# Nanobody mutants against a Sulfolobaceae 5'-deoxynucleotidase

The target was a 5'-deoxynucleotidase from the archaeal family Sulfolobaceae, and the binder was a nanobody (VHH).

Target sequence: MSLERVIIGCKNLVRTGWMQRGVPPSIGETVSQHSWEAAVLAYYLASKLKEKGVKINPERASVIALFHDVAESLLGDLPKWASERIEEKEEIELEAIKELGLDVELFIEYKEMKSLEGKIAKLCDRLSTYMQAKRYAKLGYDVSEIIKTYEKEIENLMKDEKLSLIINEINNLIKNING

Starting nanobody: EVQLVESGGGLVQPGGSLRLSCAASGRTDDIKAMAWYRQAPGKGRELVAGIITETNTNYADSVKGRFTISRDNAKNTLYLQMNSLRPEDTAVYYCAAAVSLLGYDDLFDESNMDYWGQGTLVTVSS

In silico complex, binder last:
């Protein structure tokens, strides 16, 4: 399996959740676009934590976020309904990452959220989806259920004492969404 | 629904201490942030201290170093330890709770608080 197949797979996969809400594929966010945004957010927000004196590696957080969905180049983007009903999903994701010749430690750090870098990467994955849902809502798409779901998930992640320190930066990002 | 009940107010001499408590009941899992506000006679209500987590607290400049906000999640109780009290601390103190964190310019603006207690009077007088 080659890096080219990972890149092309992620660039061409439109995220299923948007299509299920009536967003046509021609304007659908791809896996690579989502992953890039999550990585940008992870670098930015981890840097804000570091400025507040928190020990964190913003570069590591960004890389974890950038690669968090690479298994989808083989699996496709499974909707939440399907993901919840596949008990072996994480095992299959790990197999896909190994077959692609990529570092499984990035994925494990993202999934297990034991490091602060992994936690902020997860937060930024959720924040990216939340922000994109807000953009689609401004265009008139009915994505309110996705907004509510991701709002709750972000707020639950913010119960972490260190992550809570960047709530103002997150709210500033949300405030500046232009449509 | 969330209910908030304050206690611990009273009369105290300048330089004294009081500890206010706010018992939360009902759907307490919905609470994302809590705060103490106060309203002196003839004045508007102002933020005293807010808390999201033990490491993310906010204090009014006038109380920094003297007051400590804390929360016992096991008891669903918010505390305000008030030390070195001054006559200008005389006010009705209100407990407030918010169920949302996202989308606010100023998280502890009183308009963002969803639930309020009835208040407890603190009088600092010699």
């Amino acid at each position: 399996m080659s890096l080219e197949r990972v890149i092309i797979g992620c660039k061409n996969l439109v995220r299923t959740g948007w299509m299920q809400r009536g967003v046509p594929p021609s304007i659908g966010e791809t896996v690579s676009q989502h992953s890039w945004e999550a990585a940008v957010l992870a670098y930015y927000l981890a840097s804000k934590l570091k400025e507040k004196g928190v020990k964190i590696n913003p570069e590591r957080a960004s890389v974890i976020a950038l690669f968090h969905d690479v298994a989808e180049s083989l699996l496709g983007d499974l909707p939440k309904w399907a993901s919840e009903r596949i008990e072996e999903k994480e095992e299959i994701e790990l197999e896909a990452i190994k077959e692609l010749g990529l570092d499984v430690e990035l994925f494990i750090e993202y999934k297990e959220m034991k490091s602060l870098e992994g936690k902020i990467a997860k937060l930024c994955d959720r924040l990216s989806t939340y922000m994109q849902a807000k953009r689609y809502a401004k265009l008139g798409y009915d994505v309110s259920e996705i907004i509510k779901t991701y709002e709750k998930e972000i707020e639950n992640l913010m119960k972490d004492e260190k992550l809570s320190l960047i709530i103002n930066e997150i709210n500033n990002l949300i405030k500046n969404i232009n449509g | 629904e969330v209910q908030l009940v304050e206690s611990g107010g009273g009369l105290v001499q300048p330089g004294g201490s009081l500890r206010l408590s706010c018992a939360a009941s009902g759907r307490t899992d919905d609470i994302k942030a809590m705060a103490w506000y106060r309203q002196a006679p003839g004045k508007g209500r102002e933020l005293v201290a807010g808390i999201i987590t033990e490491t993310n607290t906010n204090y009014a400049d006038s109380v920094k170093g003297r007051f400590t906000i804390s929360r016992d999640n096991a008891k669903n109780t918010l505390y305000l330890q008030m030390n070195s009290l001054r006559p200008e601390d005389t006010a009705v103190y209100y407990c407030a709770a918010a169920v949302s964190l996202l989308g606010y310019d100023d998280l502890f603006d009183e308009s963002n608080m969803d639930y309020w207690g009835q208040g407890t009077l603190v009088t600092v007088s010699s």

The site was mostly helical, comprising target Tyr130 and residues from Glu151 to Lys175, with a loop at Asp160 and Glu161. It mixed hydrophobic side chains (Ile154, Met158, Ile167, Ile174) with polar and charged ones (Glu155, Lys159, Ser164, Asn171).

Every structure and change in binding described here was computed rather than measured. Numbering runs sequentially along each chain and follows no antibody scheme. Each mutant was made from and compared with the baseline, the best design up to that point.

## Mutant 1: L102T, G103Q, Y104T

L102T, G103Q and Y104T in CDR3 were predicted to be strongly deleterious. In the baseline, Leu102 lay against target Glu151, Ile154 and Ile174, and the Gly103 backbone hydrogen-bonded to target Asn171, which binder Tyr104 only grazed. The mutant could not be placed reliably, so its contacts were unknown.

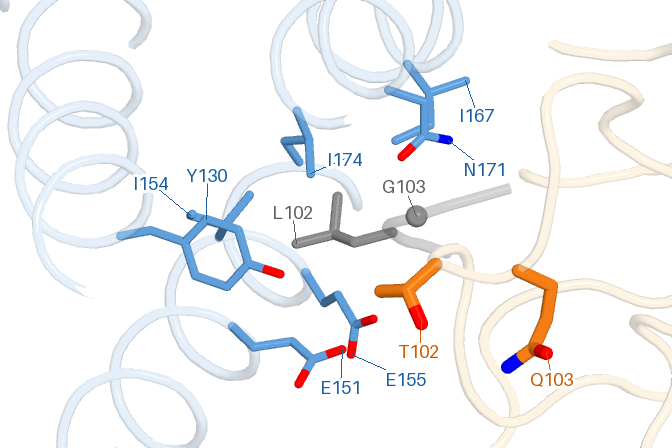
L102T and G103Q overlaid on the baseline pose, with old side chains gray, new ones orange and target residues, including Ile154, Asn171 and Ile174, blue. The close-ups each come from a single predicted structure, whose polar contacts are dashed; the text follows the consensus of the predictions, so the two can differ.

## Mutant 2: L102T, G103T

With L102T and G103T, predicted affinity fell sharply. Keeping binder Tyr104 was not enough to preserve a credible complex. Threonine may have been too short and polar to replace the leucine, or too bulky to replace the glycine beside target Asn171.

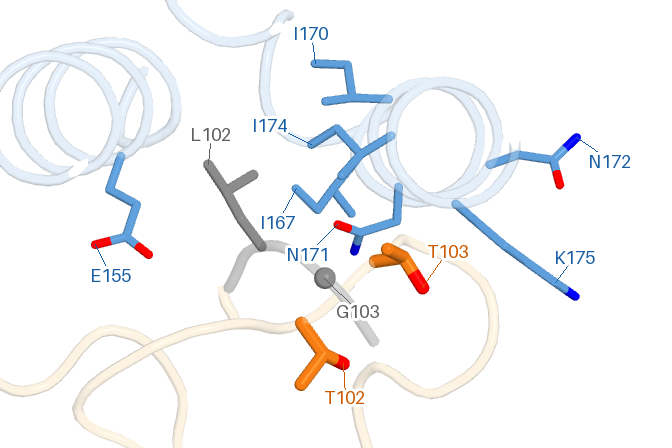
L102T and G103T on the baseline pose, near target Ile167, Asn171 and Ile174.

## Mutant 3: L102D

L102D alone made the modelled interaction much weaker. No dependable binding geometry remained. Aspartate would put a negative charge against target Ile154 and Ile174 and close to Glu151, probably combining a desolvation cost with repulsion.

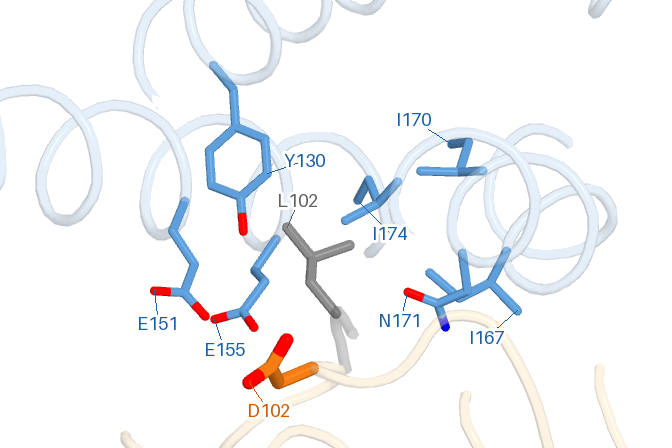
L102D on the baseline pose, among target Glu151, Glu155 and Ile174.

## Mutant 4: L102W

L102W caused a large drop in predicted affinity. The nanobody's position became uncertain even though the side chain stayed hydrophobic. The rigid indole was plausibly too large for the space beside target Ile154 and Ile174, suggesting that shape mattered as well as polarity.

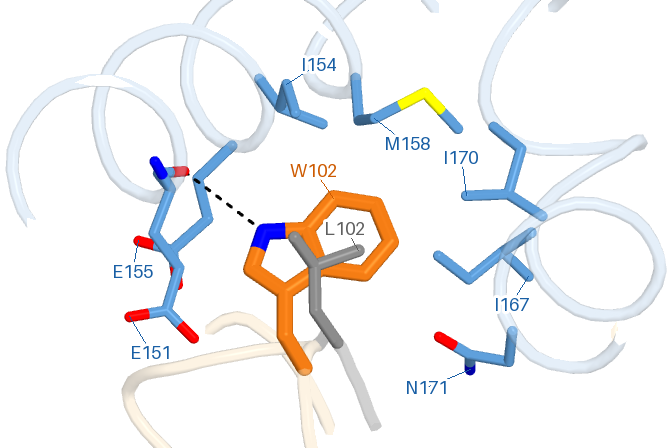
L102W with target Ile154, Met158 and Ile170.

## Mutant 5: T55Y, N56Q, G103L

Combining T55Y and N56Q in CDR2 with G103L in CDR3 greatly weakened the modelled interaction. Binder Thr55 and Asn56 had hydrogen-bonded to the backbones of target Glu161 and Ser164, respectively. No trustworthy complex emerged, although binder Leu102 was intact. Larger side chains could have disturbed those bonds or crowded target Asn171, but the effects were not separated.

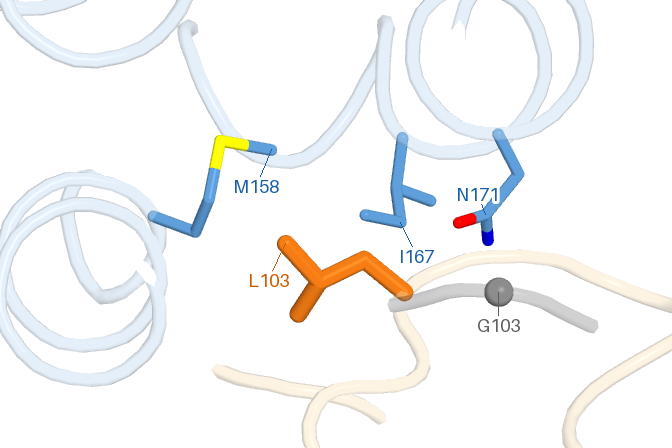
G103L on the baseline pose, beside target Met158, Ile167 and Asn171.

## Mutant 6: I52S, L101V, L102S

I52S in CDR2, with L101V and L102S in CDR3, was predicted to be highly deleterious. Binder Ile52 had only brushed target Ser164 and Ile167. Binder Leu101 had rested on target Glu155 and Ile167, with backbone hydrogen bonds to Glu155 and Asn171. The mutant had no well-defined placement, perhaps because shortening both leucines removed too much nonpolar surface.

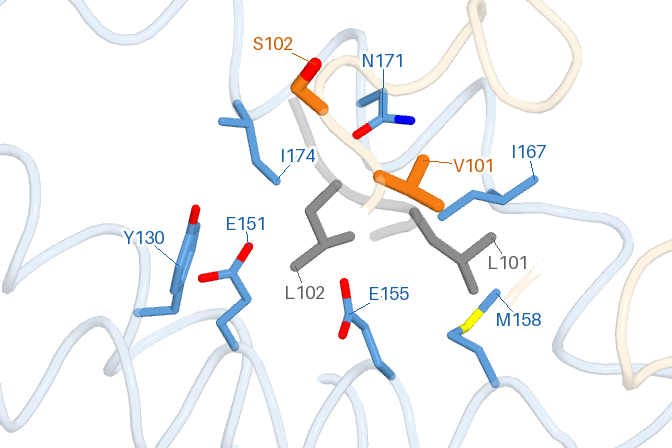
L101V and L102S on the baseline pose, with target Glu155, Ile167 and Ile174.

## Mutant 7: N56D, S100N, L101E

Predicted affinity fell steeply with N56D in CDR2 and S100N and L101E in CDR3. In the baseline, Asn56 sat against target Ser164 and Leu165, while Ser100 hardly reached target Glu155. The new contacts could not be established. Added negative charge probably suited this glutamate-rich site poorly, especially where binder Leu101 had met target Glu155.

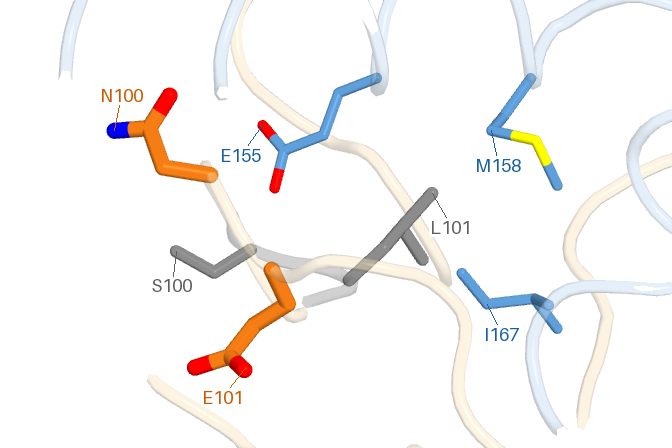
L101E and S100N on the baseline pose, near target Glu155, Met158 and Ile167.

## Mutant 8: T55L

T55L in CDR2 was predicted to be beneficial and became the baseline. Leucine gave up threonine's hydrogen bond to the backbone of target Glu161, but stayed against that residue and also reached Lys162. Broader contact with the aliphatic parts of these side chains may have outweighed the lost bond.

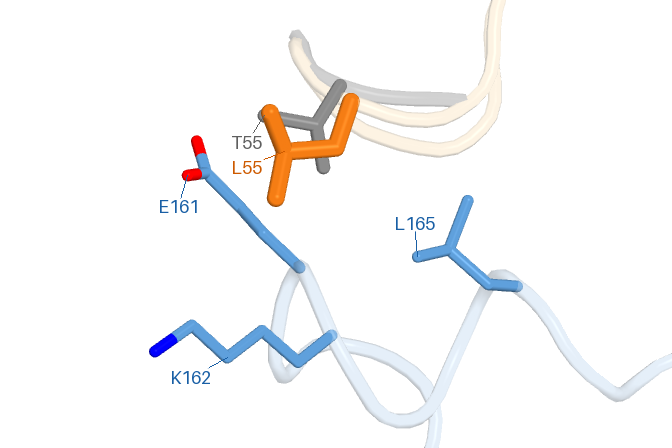
T55L with target Glu161, Lys162 and Leu165.

## Mutant 9: L101S, D105H

The CDR3 mutations L101S and D105H left the modelled interaction far weaker. Binder Leu101 had covered target Ile167, and binder Asp105 had formed a salt bridge with target Lys175. The mutant gave no reliable complex. Lost hydrophobic bulk, lost charge or both could have been responsible.

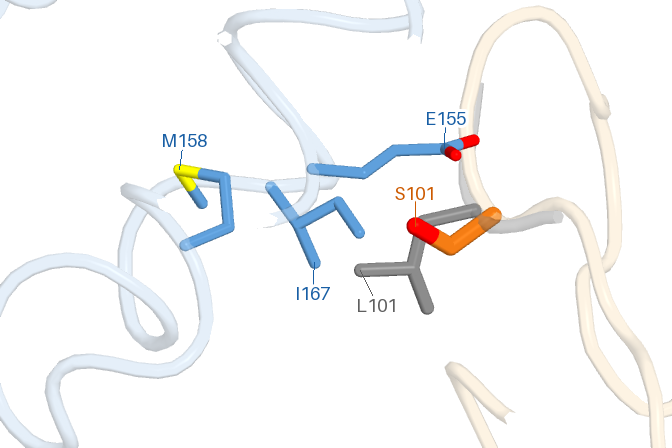
L101S with target Glu155, Met158 and Ile167.

## Mutant 10: Y104L

Y104L in CDR3 was predicted to be neutral, and the baseline was kept. Tyrosine had made marginal contact with target Asn171, whereas leucine hydrogen-bonded to it through the backbone. Such a bond needs no particular side chain, consistent with neither side chain contributing much.

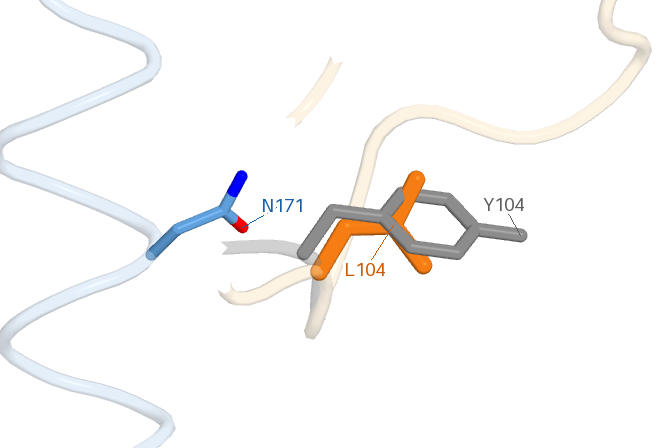
Y104L beside target Asn171.

## Mutant 11: T53E, L101V, L102Y

T53E in CDR2, together with L101V and L102Y, lowered predicted affinity severely. Binder Thr53 had hydrogen-bonded to target Ser164 and leaned on Glu161, which a glutamate might repel. Tyrosine at binder position 102 may, like tryptophan, have been oversized. Without a convincing bound structure, neither explanation could be checked.

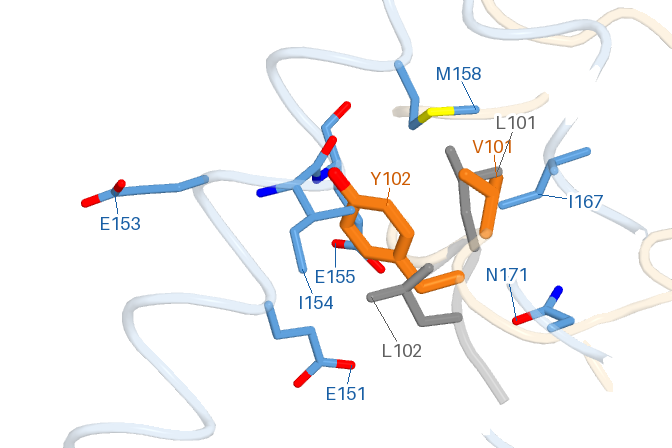
L102Y and L101V on the baseline pose, among target Ile154, Glu155 and Ile167.

## Mutant 12: S100Y, D105F

The modelled interaction got weaker with S100Y and D105F in CDR3. Binder Tyr100 only skimmed target Glu151 and Glu155. Binder Phe105 lay against target Lys175 but could not replace the aspartate's salt bridge. Losing that charge pair seemed the likelier cause, though neither mutation was tested alone.

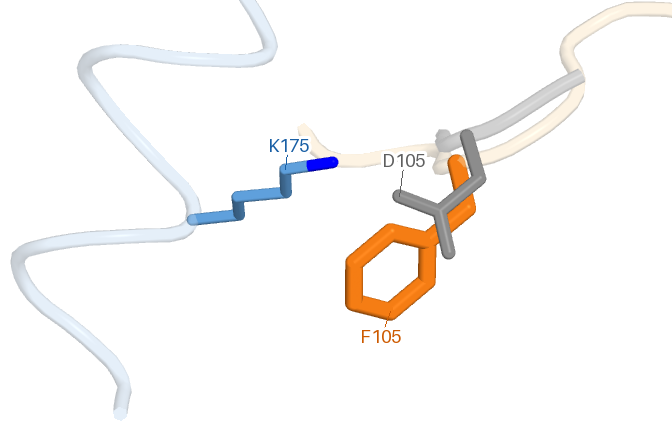
D105F beside target Lys175.

## Mutant 13: K32R, L55S, V99L

Predicted affinity rose with K32R in CDR1, L55S in CDR2 and V99L in CDR3, and all three were carried forward. Like the lysine before it, binder Arg32 touched target Glu155 and sat near the positive Lys159, but it added a salt bridge to Glu155 and a hydrogen bond to Asn156.

Binder Ser55 lost the contact with target Lys162 but hydrogen-bonded to Glu161 through both side chain and backbone. Binder Thr53 and the backbone of binder Glu54 also gained bonds to that glutamate. Binder Leu99, like valine, scarcely met target Glu155. The richer polar network probably explained the gain, which could not be assigned to one mutation.

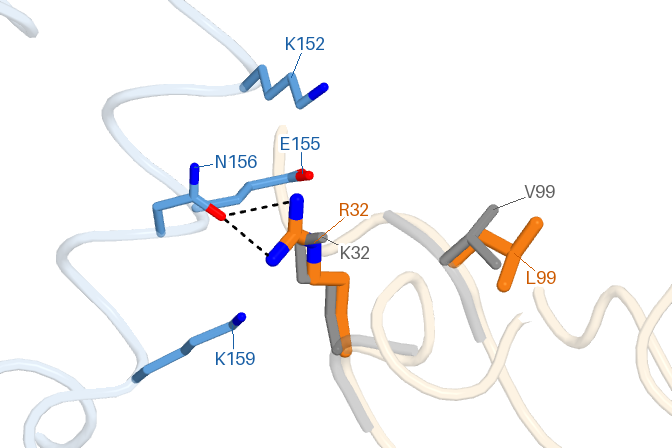
K32R and V99L with target Glu155, Asn156 and Lys159.

## Mutant 14: R32Y, L99N, L102Y

R32Y, L99N and L102Y were together predicted to be very deleterious. In the baseline, Arg32 paired with target Glu155, Leu99 was peripheral, and Leu102 nestled among target Tyr130, Glu151, Ile154, Glu155 and Ile174. The mutant's placement was unresolved, as in every mutant that replaced Leu102. That made L102Y the leading suspect without clearing the others.

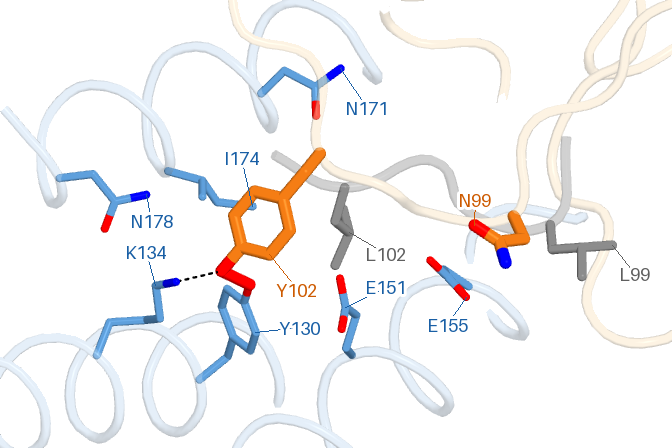
L102Y and L99N with target Tyr130, Glu151, Glu155 and Ile174.

## Mutant 15: T53Y, L101V

T53Y and L101V reduced predicted affinity. Binder Thr53 had hydrogen-bonded to target Glu161 and Ser164, whereas tyrosine lay against Glu155, Met158 and Lys159. Binder Glu54 and Ser55 also lost their bonds to target Glu161.

Binder Val101 retained contact with target Ile167 and Asn171 but let go of Glu155, which gained a hydrogen bond from binder Ser100. Disruption of the CDR2 network offered one explanation, and the shorter valine may have added to it.

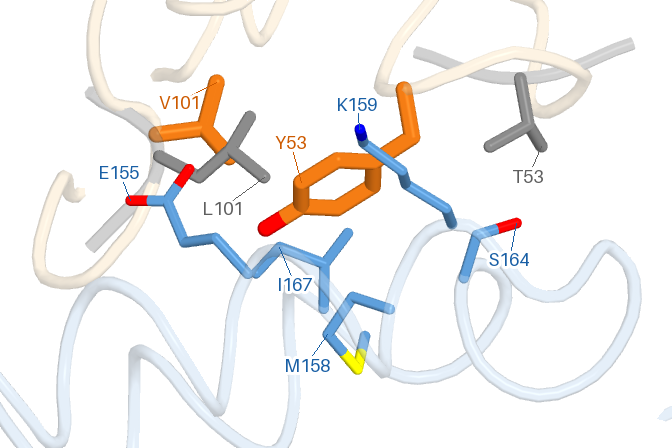
T53Y and L101V, with the old binder laid onto the new pose, near target Glu155, Met158, Lys159 and Ile167.

## Mutant 16: R32L, Y104L

With R32L and Y104L, the modelled interaction got stronger, and both mutations were kept. Binder Leu32 still rested on target Glu155. It gave up the salt bridge and the bond to target Asn156, but no longer held a positive charge near Lys159. Binder Leu104 kept the backbone bond to target Asn171 that tyrosine made in this baseline, while binder Leu101 stopped packing against target Glu155.

Y104L had been neutral in an earlier background, hinting that R32L mattered more, perhaps by relieving repulsion. The contacts alone did not clearly explain the gain.

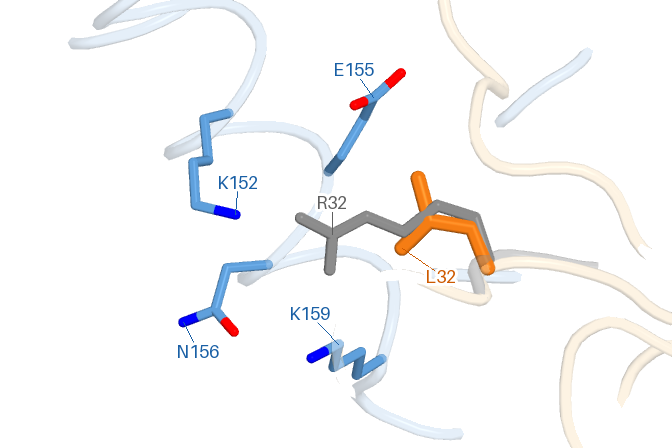
R32L with target Glu155, Asn156 and Lys159.

## The final design

Mutant 16 was the best overall, with much stronger predicted binding than the starting nanobody. Its net mutations were K32L, T55S, V99L and Y104L.

Final sequence: EVQLVESGGGLVQPGGSLRLSCAASGRTDDILAMAWYRQAPGKGRELVAGIITESNTNYADSVKGRFTISRDNAKNTLYLQMNSLRPEDTAVYYCAAALSLLGLDDLFDESNMDYWGQGTLVTVSS

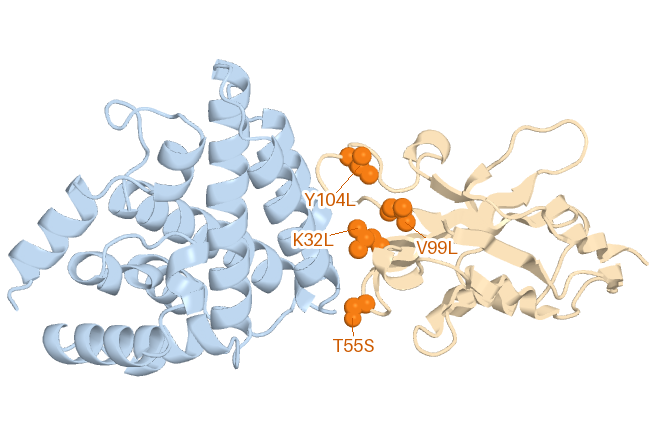
The final complex, with the target pale blue, the binder pale orange and side chains that differ from the start shown as orange spheres.

## What this target wants from a binder

The predictions favored a compact aliphatic core in CDR3. Binder Leu102, set against target Tyr130, Ile154 and Ile174, had the clearest support, since either aspartate or tryptophan alone was highly deleterious. They also favored keeping Leu101 against target Met158 and Ile167, Gly103 bonded to target Asn171, and acidic Asp105 opposite target Lys175, although those positions were changed only in combinations.

In CDR2, the preferred design used small polar residues, Thr53, Ser55 and Asn56, to hydrogen-bond with target Glu161 and Ser164. Binder position 55 also accepted leucine, and positions 99 and 104 tolerated it too. At binder position 32, uncharged leucine appeared to suit the neighborhood of target Lys159.

The predictions argued against charged, small polar or aromatic replacements for binder Leu102. Less directly, they disfavored shortening or charging Leu101, enlarging Gly103, making Thr53 bulky or acidic, and removing the charge of Asp105.